User: The target is a GAF domain-containing protein from Bacteroidia, possibly a single domain of it.

Target sequence: MTSPDFPATFQKVSDLINLNPEDLLFRICQLLKQEVYHYDWVGFYILDQEKNELVLGPYVGKPTQHTNIAIGKGICGQVAESGRTMVVQDVTQVENYISCGLDVQSEIVVPVMKDGLFVAELDIDSHSPAPFTEEDSKFLARICEMLASHF

Starting nanobody, numbered sequentially along the chain: QVQLVESGGGLVQAGDSLRLSCAASGRRFGILTRAWFRQAPGKEREFVAAILVSDGSTYYADSVRGRFTISKDNAKNTVNLRMNSLKSEDTAIYYCAALYNGDVGLLPEPEKYNYWGQGTQVTVSS

Here is the predicted structure of the unmutated complex.
């Protein structure tokens, strides 16, 4: 497997965002999973303002039981609370982790912030240990920054 | 952030046809499933039909298959339910709903849907 081509993949994501199809978030998930082999599950969690919780949005990968996540709970809930990216290279080292109990070894969660407020997050699970680099973080952060105006 | 508004309900006779419409407004990207549910008095809300945004696939409850057709009008951002050969058993409040993901296993589960309309009454007299 060749290394991911993040600049090329970002251009494809940028083109999708500019096209703004109705299923934009789903297509972003598909593209990321197709282009980056260590992205084994790619999905969005969206803030439900009325219930003040995260609700499972579009995703690609194995079905998950975690359709609703409380703020502050697990990696996703902590990112919603802090508004800061969380990179977990080994999920077994995290106390506040909501386990799927399967093949997941690592996770990165990147918030979508609009006008300083958390509105959603991009959640990526990997079956590989410690697969995420600073290039992953910067690449995903750019995507989430570009998505913010669409929320 | 998404608002759904149903229209087209009313009183009809058994055997008649009726078309329901569901207009969506607000920020809609991320919605992968648009669906109709119905609720008769004293009963639980039940799945009627769904359409997936990604490929236009349609799904129906067995009780309406062959009589009802769900469709999506992208220009008007509406989802329609054409109901043919109506029976008294079809009497209910019809709700449109929207779901962020397109998992077929979730389609019949009303508690999984993210947005709901207020409902429109359909009454079928014998």
């Amino acid at each position: 497997m060749t290394s991911p081509d993040f600049p090329a993949t970002f251009q494809k994501v940028s083109d999708l965002i500019n096209l703004n199809p109705e299923d934009l978030l789903f297509r972003i998930c598909q593209l990321l999973k197709q282009e980056v082999y260590h992205y084994d599950w790619v999905g969005f969690y969206i803030l439900d303002q009325e219930k003040n919780e995260l609700v499972l949005g579009p995703y690609v990968g194995k079905p998950t039981q975690h359709t609703n996540i409380a703020i502050g709970k697990g990696i996703c809930g902590q990112v919603a609370e802090s508004g800061r990216t969380m990179v977990v290279q080994d999920v077994t080292q995290v106390e506040n982790y909501i386990s799927c109990g399967l093949d997941v070894q690592s996770e990165i969660v990147v918030p979508v912030m609009k006008d300083g407020l958390f509105v959603a997050e991009l959640d990526i699970d990997s079956h590989s240990p410690a697969p995420f680099t600073e290039e992953d973080s910067k690449f995903l952060a750019r995507i989430c920054e570009m998505l913010a105006s669409h929320f | 952030q998404v608002q759904l508004v149903e229209s087209g309900g009313g009183l009809v006779q058994a055997g008649d046809s009726l078309r329901l419409s569901c207009a969506a407004s607000g920020r809609r990207f991320g919605i992968l499933t648009r669906a109709w549910f119905r609720q008769a008095p004293g009963k639980e809300r039940e799945f009627v039909a769904a359409i997936l945004v990604s490929d236009g696939s349609t799904y129906y409850a067995d009780s309406v298959r062959g009589r009802f057709t769900i469709s999506k009008d992208n220009a008007k951002n509406t989802v329609n339910l054409r109901m043919n050969s109506l029976k008294s058993e079809d009497t209910a409040i019809y709700y449109c709903a929207a779901l962020y993901n397109g998992d077929v296993g979730l389609l019949p589960e009303p508690e999984k849907y993210n947005y709901w309309g207020q409902g429109t009454q359909v009454t079928v007299s014998s």

Model: All structures and outcomes here are computed, so each verdict rests on a predicted interface and not on an assay.

User: I'm tempted to skip the substitution G102Y. Would that mean missing a better binder?

Model: No, predicted binding declines. G102, in the nanobody's CDR3, has no steady contact with the target. Tyrosine reaches target F26, and binder F29 gains a backbone hydrogen bond with target L24, but the hydrogen bond from binder D103 to target Y59 disappears. The bulky ring may unsettle the loop, so the starting design remains the running best.

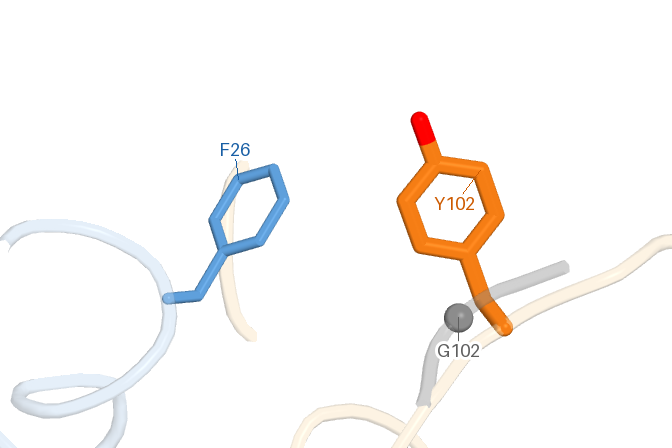
G102Y beside target F26, with the old side chain gray, the new one orange and target residues blue. These views use one predicted model apiece and draw its polar contacts as dashes; the text counts only contacts that most of the models share.

User: Is L52I likely to hurt the interaction?

Model: No, it is predicted to help, and it joins the running best. Neither leucine nor isoleucine at this CDR2 position touches the target steadily, though binder L106 now rests against target T67. Isoleucine branches closer to the backbone and may brace the binding loops, but the contacts give no firm explanation.

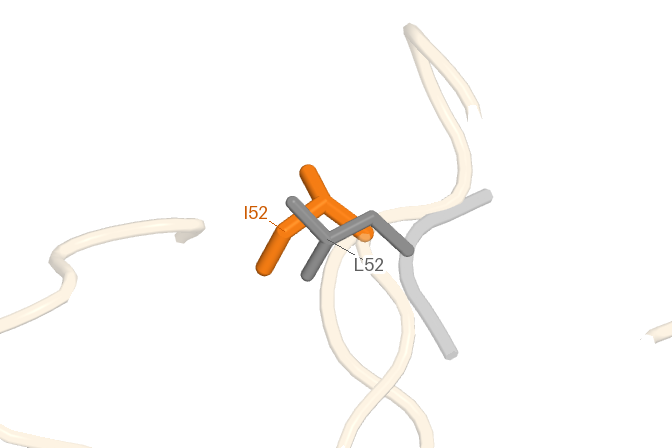
L52I, with no target residue near enough to draw.

User: Does F29V give the target a stronger partner than the running best?

Model: No, an equivalent one in the model, so it is not adopted. F29, in CDR1, lies against target L25, H150 and F151. Valine keeps those contacts and gives up the backbone hydrogen bond with target L24. This largely nonpolar patch seems content with a smaller hydrophobic side chain.

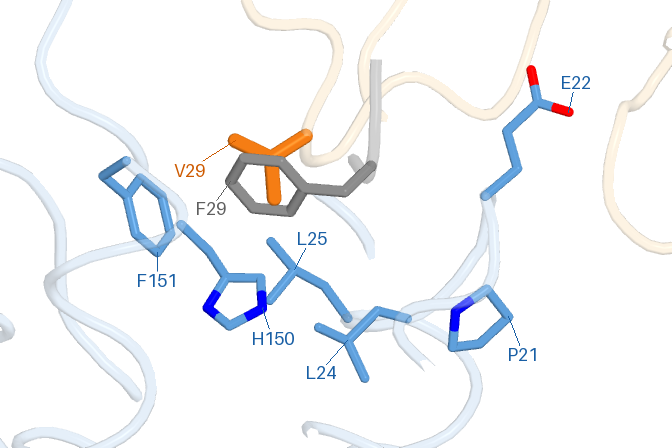
F29V with target P21, E22, L24, L25, H150 and F151.

User: Would I miss a better binder by dropping N101F/D103G?

Model: No, predicted binding falls sharply, and the pair is left out. In CDR3, N101 leans on target Y59 and D103 hydrogen-bonds to it. The variant cannot be placed reliably on the target, so its contacts are unknown. Changing both partners of Y59 may remove an anchor, but neither substitution can be blamed alone.

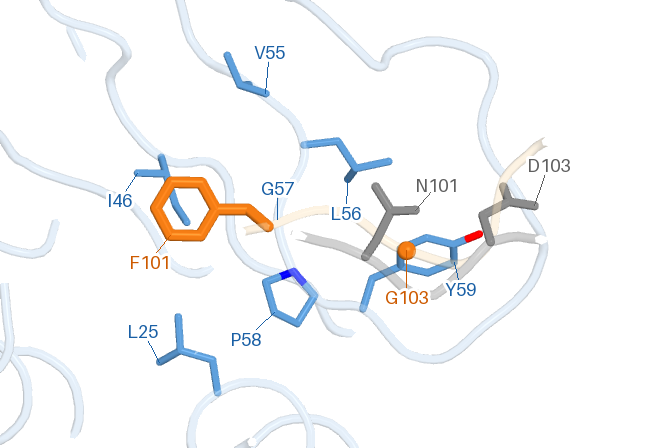
N101F/D103G laid onto the earlier design's pose, near target L25, I46 and V55 through Y59.

User: Does G102Y hurt the interaction now that L52I is in place?

Model: Yes, it is predicted to hurt, and glycine stays. Where glycine makes no lasting contact, tyrosine only grazes target Y59, and binder L106 leaves target T67. Glycine permits backbone shapes that other residues find difficult, which may be what this part of CDR3 needs.

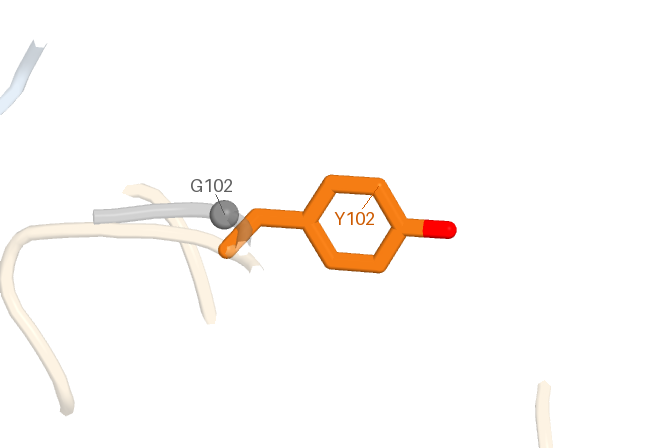
G102Y, with no target residue within drawing range.

User: Does K112A make a stronger partner?

Model: No, a weaker one by prediction, so lysine stays. K112, in CDR3, hydrogen-bonds to T67 in a target loop, and alanine has neither the reach nor the polar tip to do so. Binder L106 also loses T67. Binder R27 moves away from the like charge of target K114 but gives up its hydrogen bond to the backbone of target F151. The lysine plausibly tethers this edge of the interface.

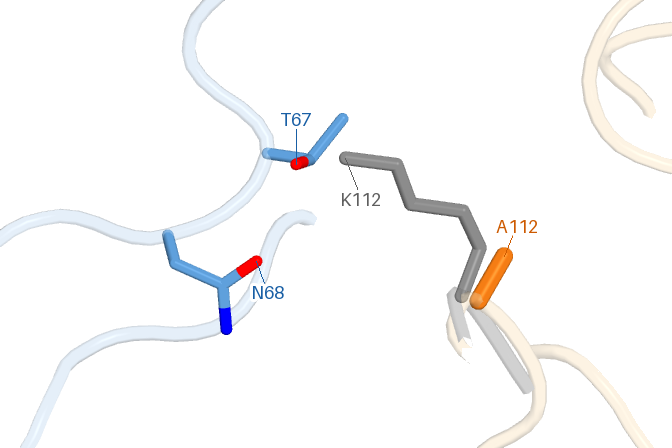
K112A with target T67 and N68.

User: If I leave R28T off the panel, do I lose a better binder?

Model: No, computed binding declines, so leave it off. R28, in CDR1, only brushes target E22. Threonine has no steady contact, and binder L106 slips off target T67. Arginine's positive charge may help near the acidic E22 even without a close pairing.

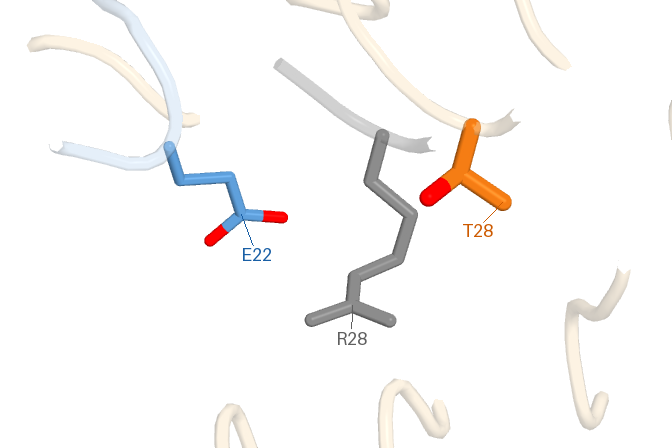
R28T with target E22.

User: Is S54D likely to harm the interaction?

Model: No, predicted binding stays about the same, and the running best is unchanged. Serine and aspartate at this CDR2 position both sit against F26 in a target helix, so the added charge brings no evident benefit. Binder L106 loses target T67 here too, which suggests that this contact matters little by itself.

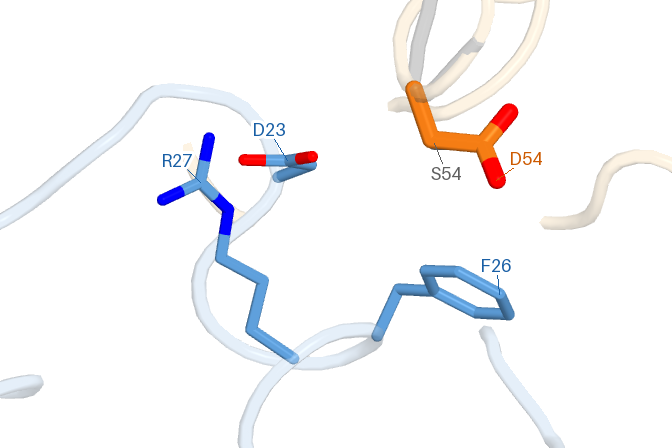
S54D with the target's D23, F26 and R27.

User: Would D103Y give a stronger partner than the running best?

Model: No, the model gives a weaker one, so aspartate stays. Its hydrogen bond to target Y59 is exchanged for tyrosine packing against target Y59 and P63, while binder L32 loses target P58. The extra ring surface apparently does not make up for a short, well-placed hydrogen bond acceptor.

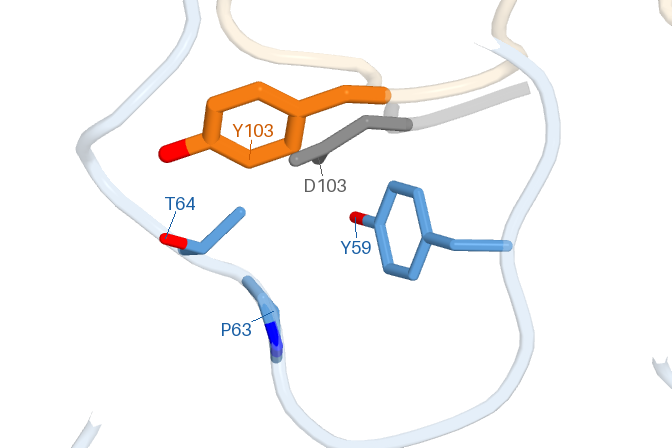
D103Y with target Y59, P63 and T64.

User: I'm inclined to drop F29V/N101T. Would I miss a better binder?

Model: Yes, it is predicted to bind better, and both substitutions join L52I in the running best. V29 again holds target L25, H150 and F151 without the backbone bond to L24. At binder position 101, asparagine touches only target Y59, whereas threonine also reaches L56 and G57 on that strand. Since F29V alone is neutral on the same background, N101T is the likelier source of the gain, perhaps because its compact, methyl-bearing side chain fits the strand more closely.

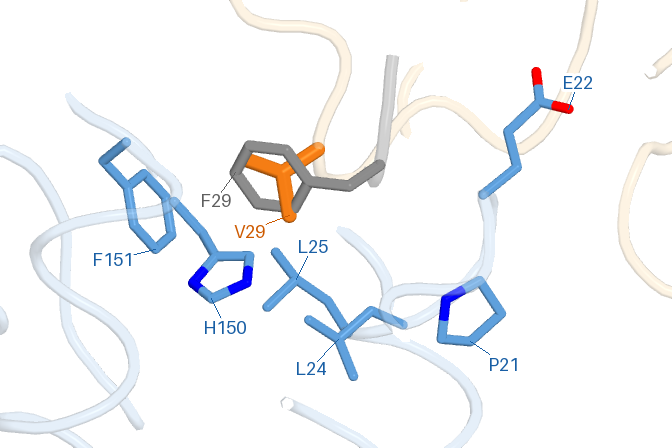
F29V with target P21, E22, L24, L25, H150 and F151.

User: Could V53R/Y100I hurt the interaction?

Model: Yes, severely according to the prediction, and neither is kept. V53, in CDR2, touches target E22, and Y100, in CDR3, covers target I46, V55, L56 and G57. The variant has no trustworthy placement. Arginine might in principle pair with E22, while isoleucine lacks tyrosine's broad, flat face, but their separate effects cannot be told apart here.

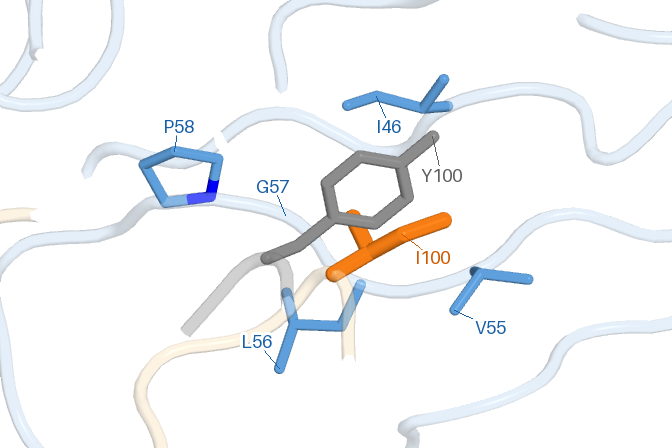
Y100I with target I46, V55, L56, G57 and P58.

User: Does Y100W make a stronger partner?

Model: No, a much weaker one in the model, so tyrosine stays. Tryptophan keeps target I46, V55 and G57 but misses L56, and binder L32 loses target D23 and P58. The larger ring may sit poorly on these strands and shift the neighbouring CDR1.

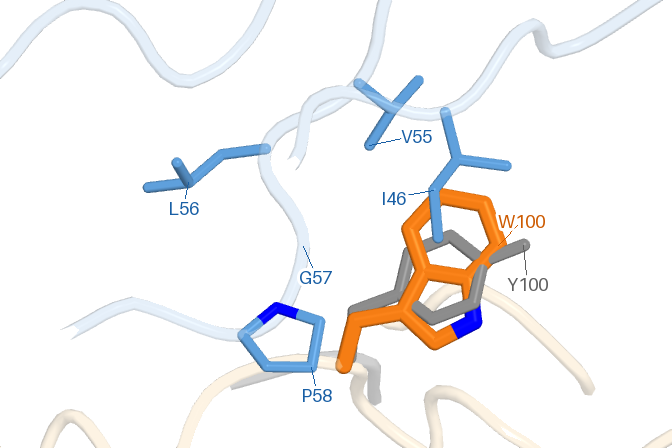
Y100W with target I46, V55, L56, G57 and P58.

User: With F29V/N101T in place, would dropping G102Y mean missing a better binder?

Model: No, predicted binding drops steeply, and glycine is retained. Neither residue has a steady target contact. Binder V29 picks up target L24, but binder D103 loses its hydrogen bond to target Y59. Tyrosine fares badly on every background so far, which fits a role for glycine in shaping the loop.

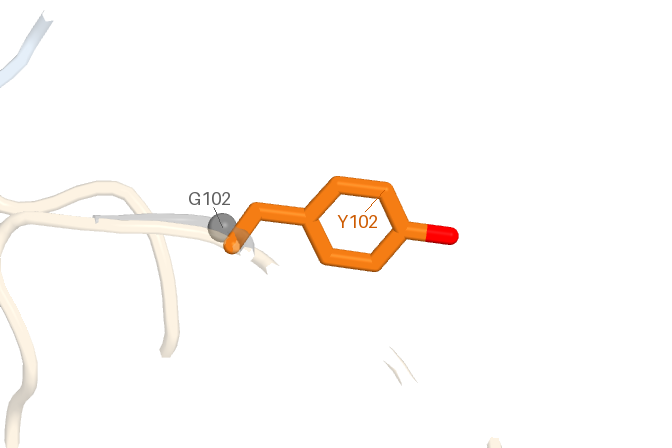
G102Y, with no target residue close enough to show.

User: Is I31Q/S54T likely to hurt the interaction?

Model: Yes, the predicted damage is large, and the pair is set aside. I31, in CDR1, has only a glancing contact with target E22, and binder S54 rests on target F26. The model finds no dependable arrangement for the variant. Those modest contacts do not explain so large a loss, and either substitution could be responsible.

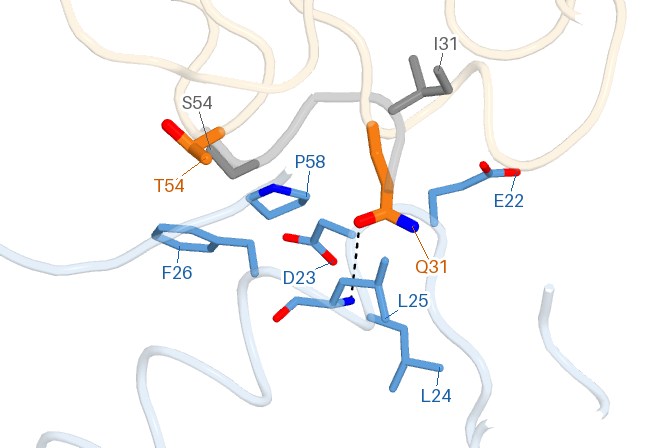
I31Q/S54T with target E22 through F26 and P58.

User: Does G105A give the target a stronger partner?

Model: Yes, a stronger one by prediction, and G105A is added to the running best. Neither glycine nor alanine at this CDR3 position contacts the target steadily, so the contacts do not account for the gain. Alanine restricts backbone motion and may favor the loop's bound shape.

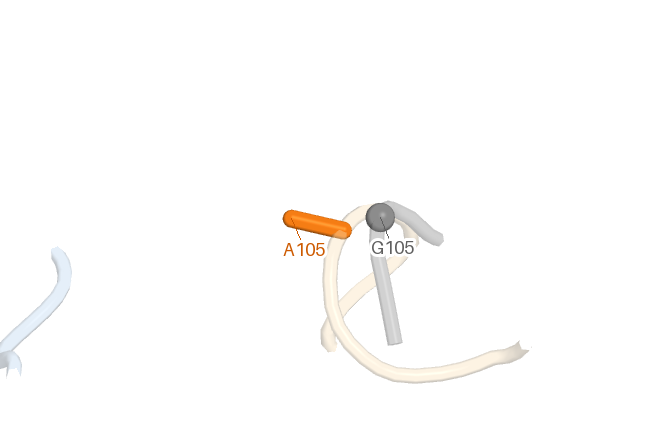
G105A, with no target residue near enough to appear.

User: Would I miss a better binder by skipping Y100W on the G105A background?

Model: No, computed binding is far poorer, and tyrosine stays. Tryptophan again keeps target I46, V55 and G57 while losing L56. Binder R34 gains a salt bridge with target E22, but binder V29 loses target F151, and binder L32 and S54 both lose target D23. The bigger ring seems to disturb the fit more than a salt bridge can repair.

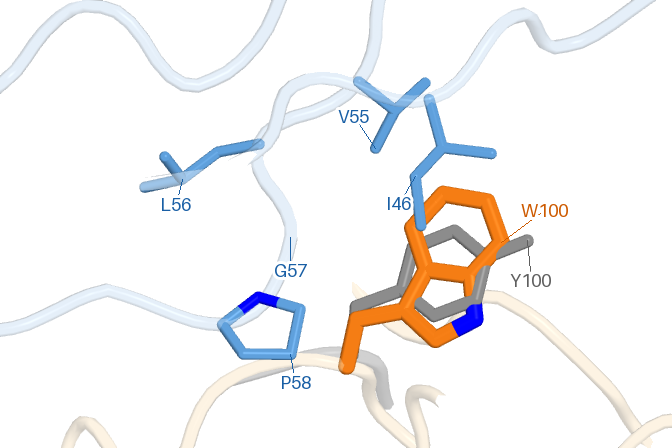
Y100W among target I46 and V55 through P58.

User: Would V53Y/T101N hurt the interaction?

Model: Yes, it is predicted to hurt, so neither is carried forward. At binder position 53, tyrosine touches target E22 as valine does. T101 nestles against target L56 and Y59, whereas asparagine only skims L56 and G57. Binder Y100 also loses target L56, and binder S54 loses target D23. This fits a preference for threonine at 101, though V53Y may share the blame.

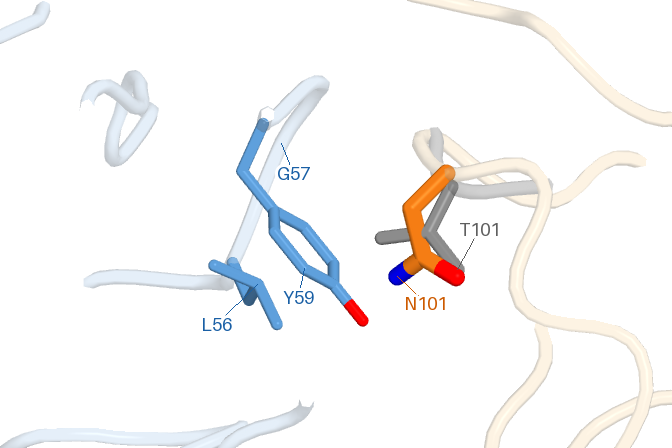
T101N with target L56, G57 and Y59.

User: Does D103N make a stronger partner than the running best?

Model: No, a far weaker one in the prediction, so aspartate stays. D103 both touches and hydrogen-bonds to target Y59, while asparagine keeps no steady contact. Binder Y100 and T101 lose target L56, and binder R27 loses its bond to the backbone of target S149. The two side chains are nearly the same size, so the charged carboxylate, a stronger hydrogen bond acceptor, is probably what matters.

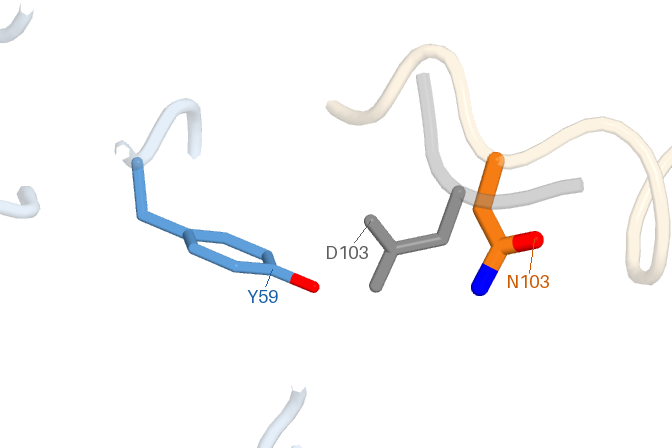
D103N with target Y59.

User: Which design comes out best overall?

Model: The one carrying F29V/L52I/N101T/G105A. Its predicted binding is far better than that of the starting nanobody, and its interface is modelled with confidence.

Final sequence: QVQLVESGGGLVQAGDSLRLSCAASGRRVGILTRAWFRQAPGKEREFVAAIIVSDGSTYYADSVRGRFTISKDNAKNTVNLRMNSLKSEDTAIYYCAALYTGDVALLPEPEKYNYWGQGTQVTVSS

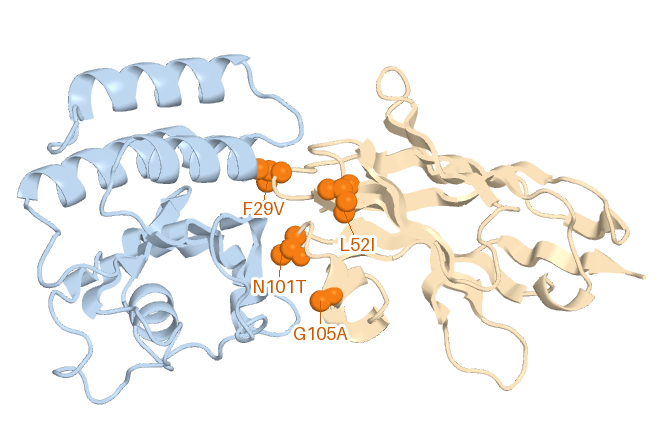
The whole final complex, with the target pale blue, the binder pale orange and side chains that differ from the start as orange spheres.

User: What does this target want from a binder?

Model: The predictions favor a closely fitted CDR3 on the target's strands: tyrosine at binder position 100 over I46 and V55 through G57, threonine at 101 against L56 and Y59, and aspartate at 103 hydrogen-bonded to Y59. They also favor lysine at 112, reaching target T67.

In CDR1, binder R27 bonds to the backbone of target S149 and H150, valine or phenylalanine at 29 covers target L25, H150 and F151, and L32 meets target D23, F26 and P58. Binder V53 and a salt bridge from framework K72 engage target E22, while serine or aspartate at 54 suits target F26. R27, L32 and K72 are never varied, so their importance is inferred from contacts alone.

Away from steady contact, the predictions favor keeping R28 and G102 and using isoleucine at 52 and alanine at 105. They argue against tryptophan at 100, tyrosine at 102, tyrosine or asparagine at 103, and alanine at 112. On this surface, precise fit and well-placed hydrogen bonds appear to count for more than added bulk.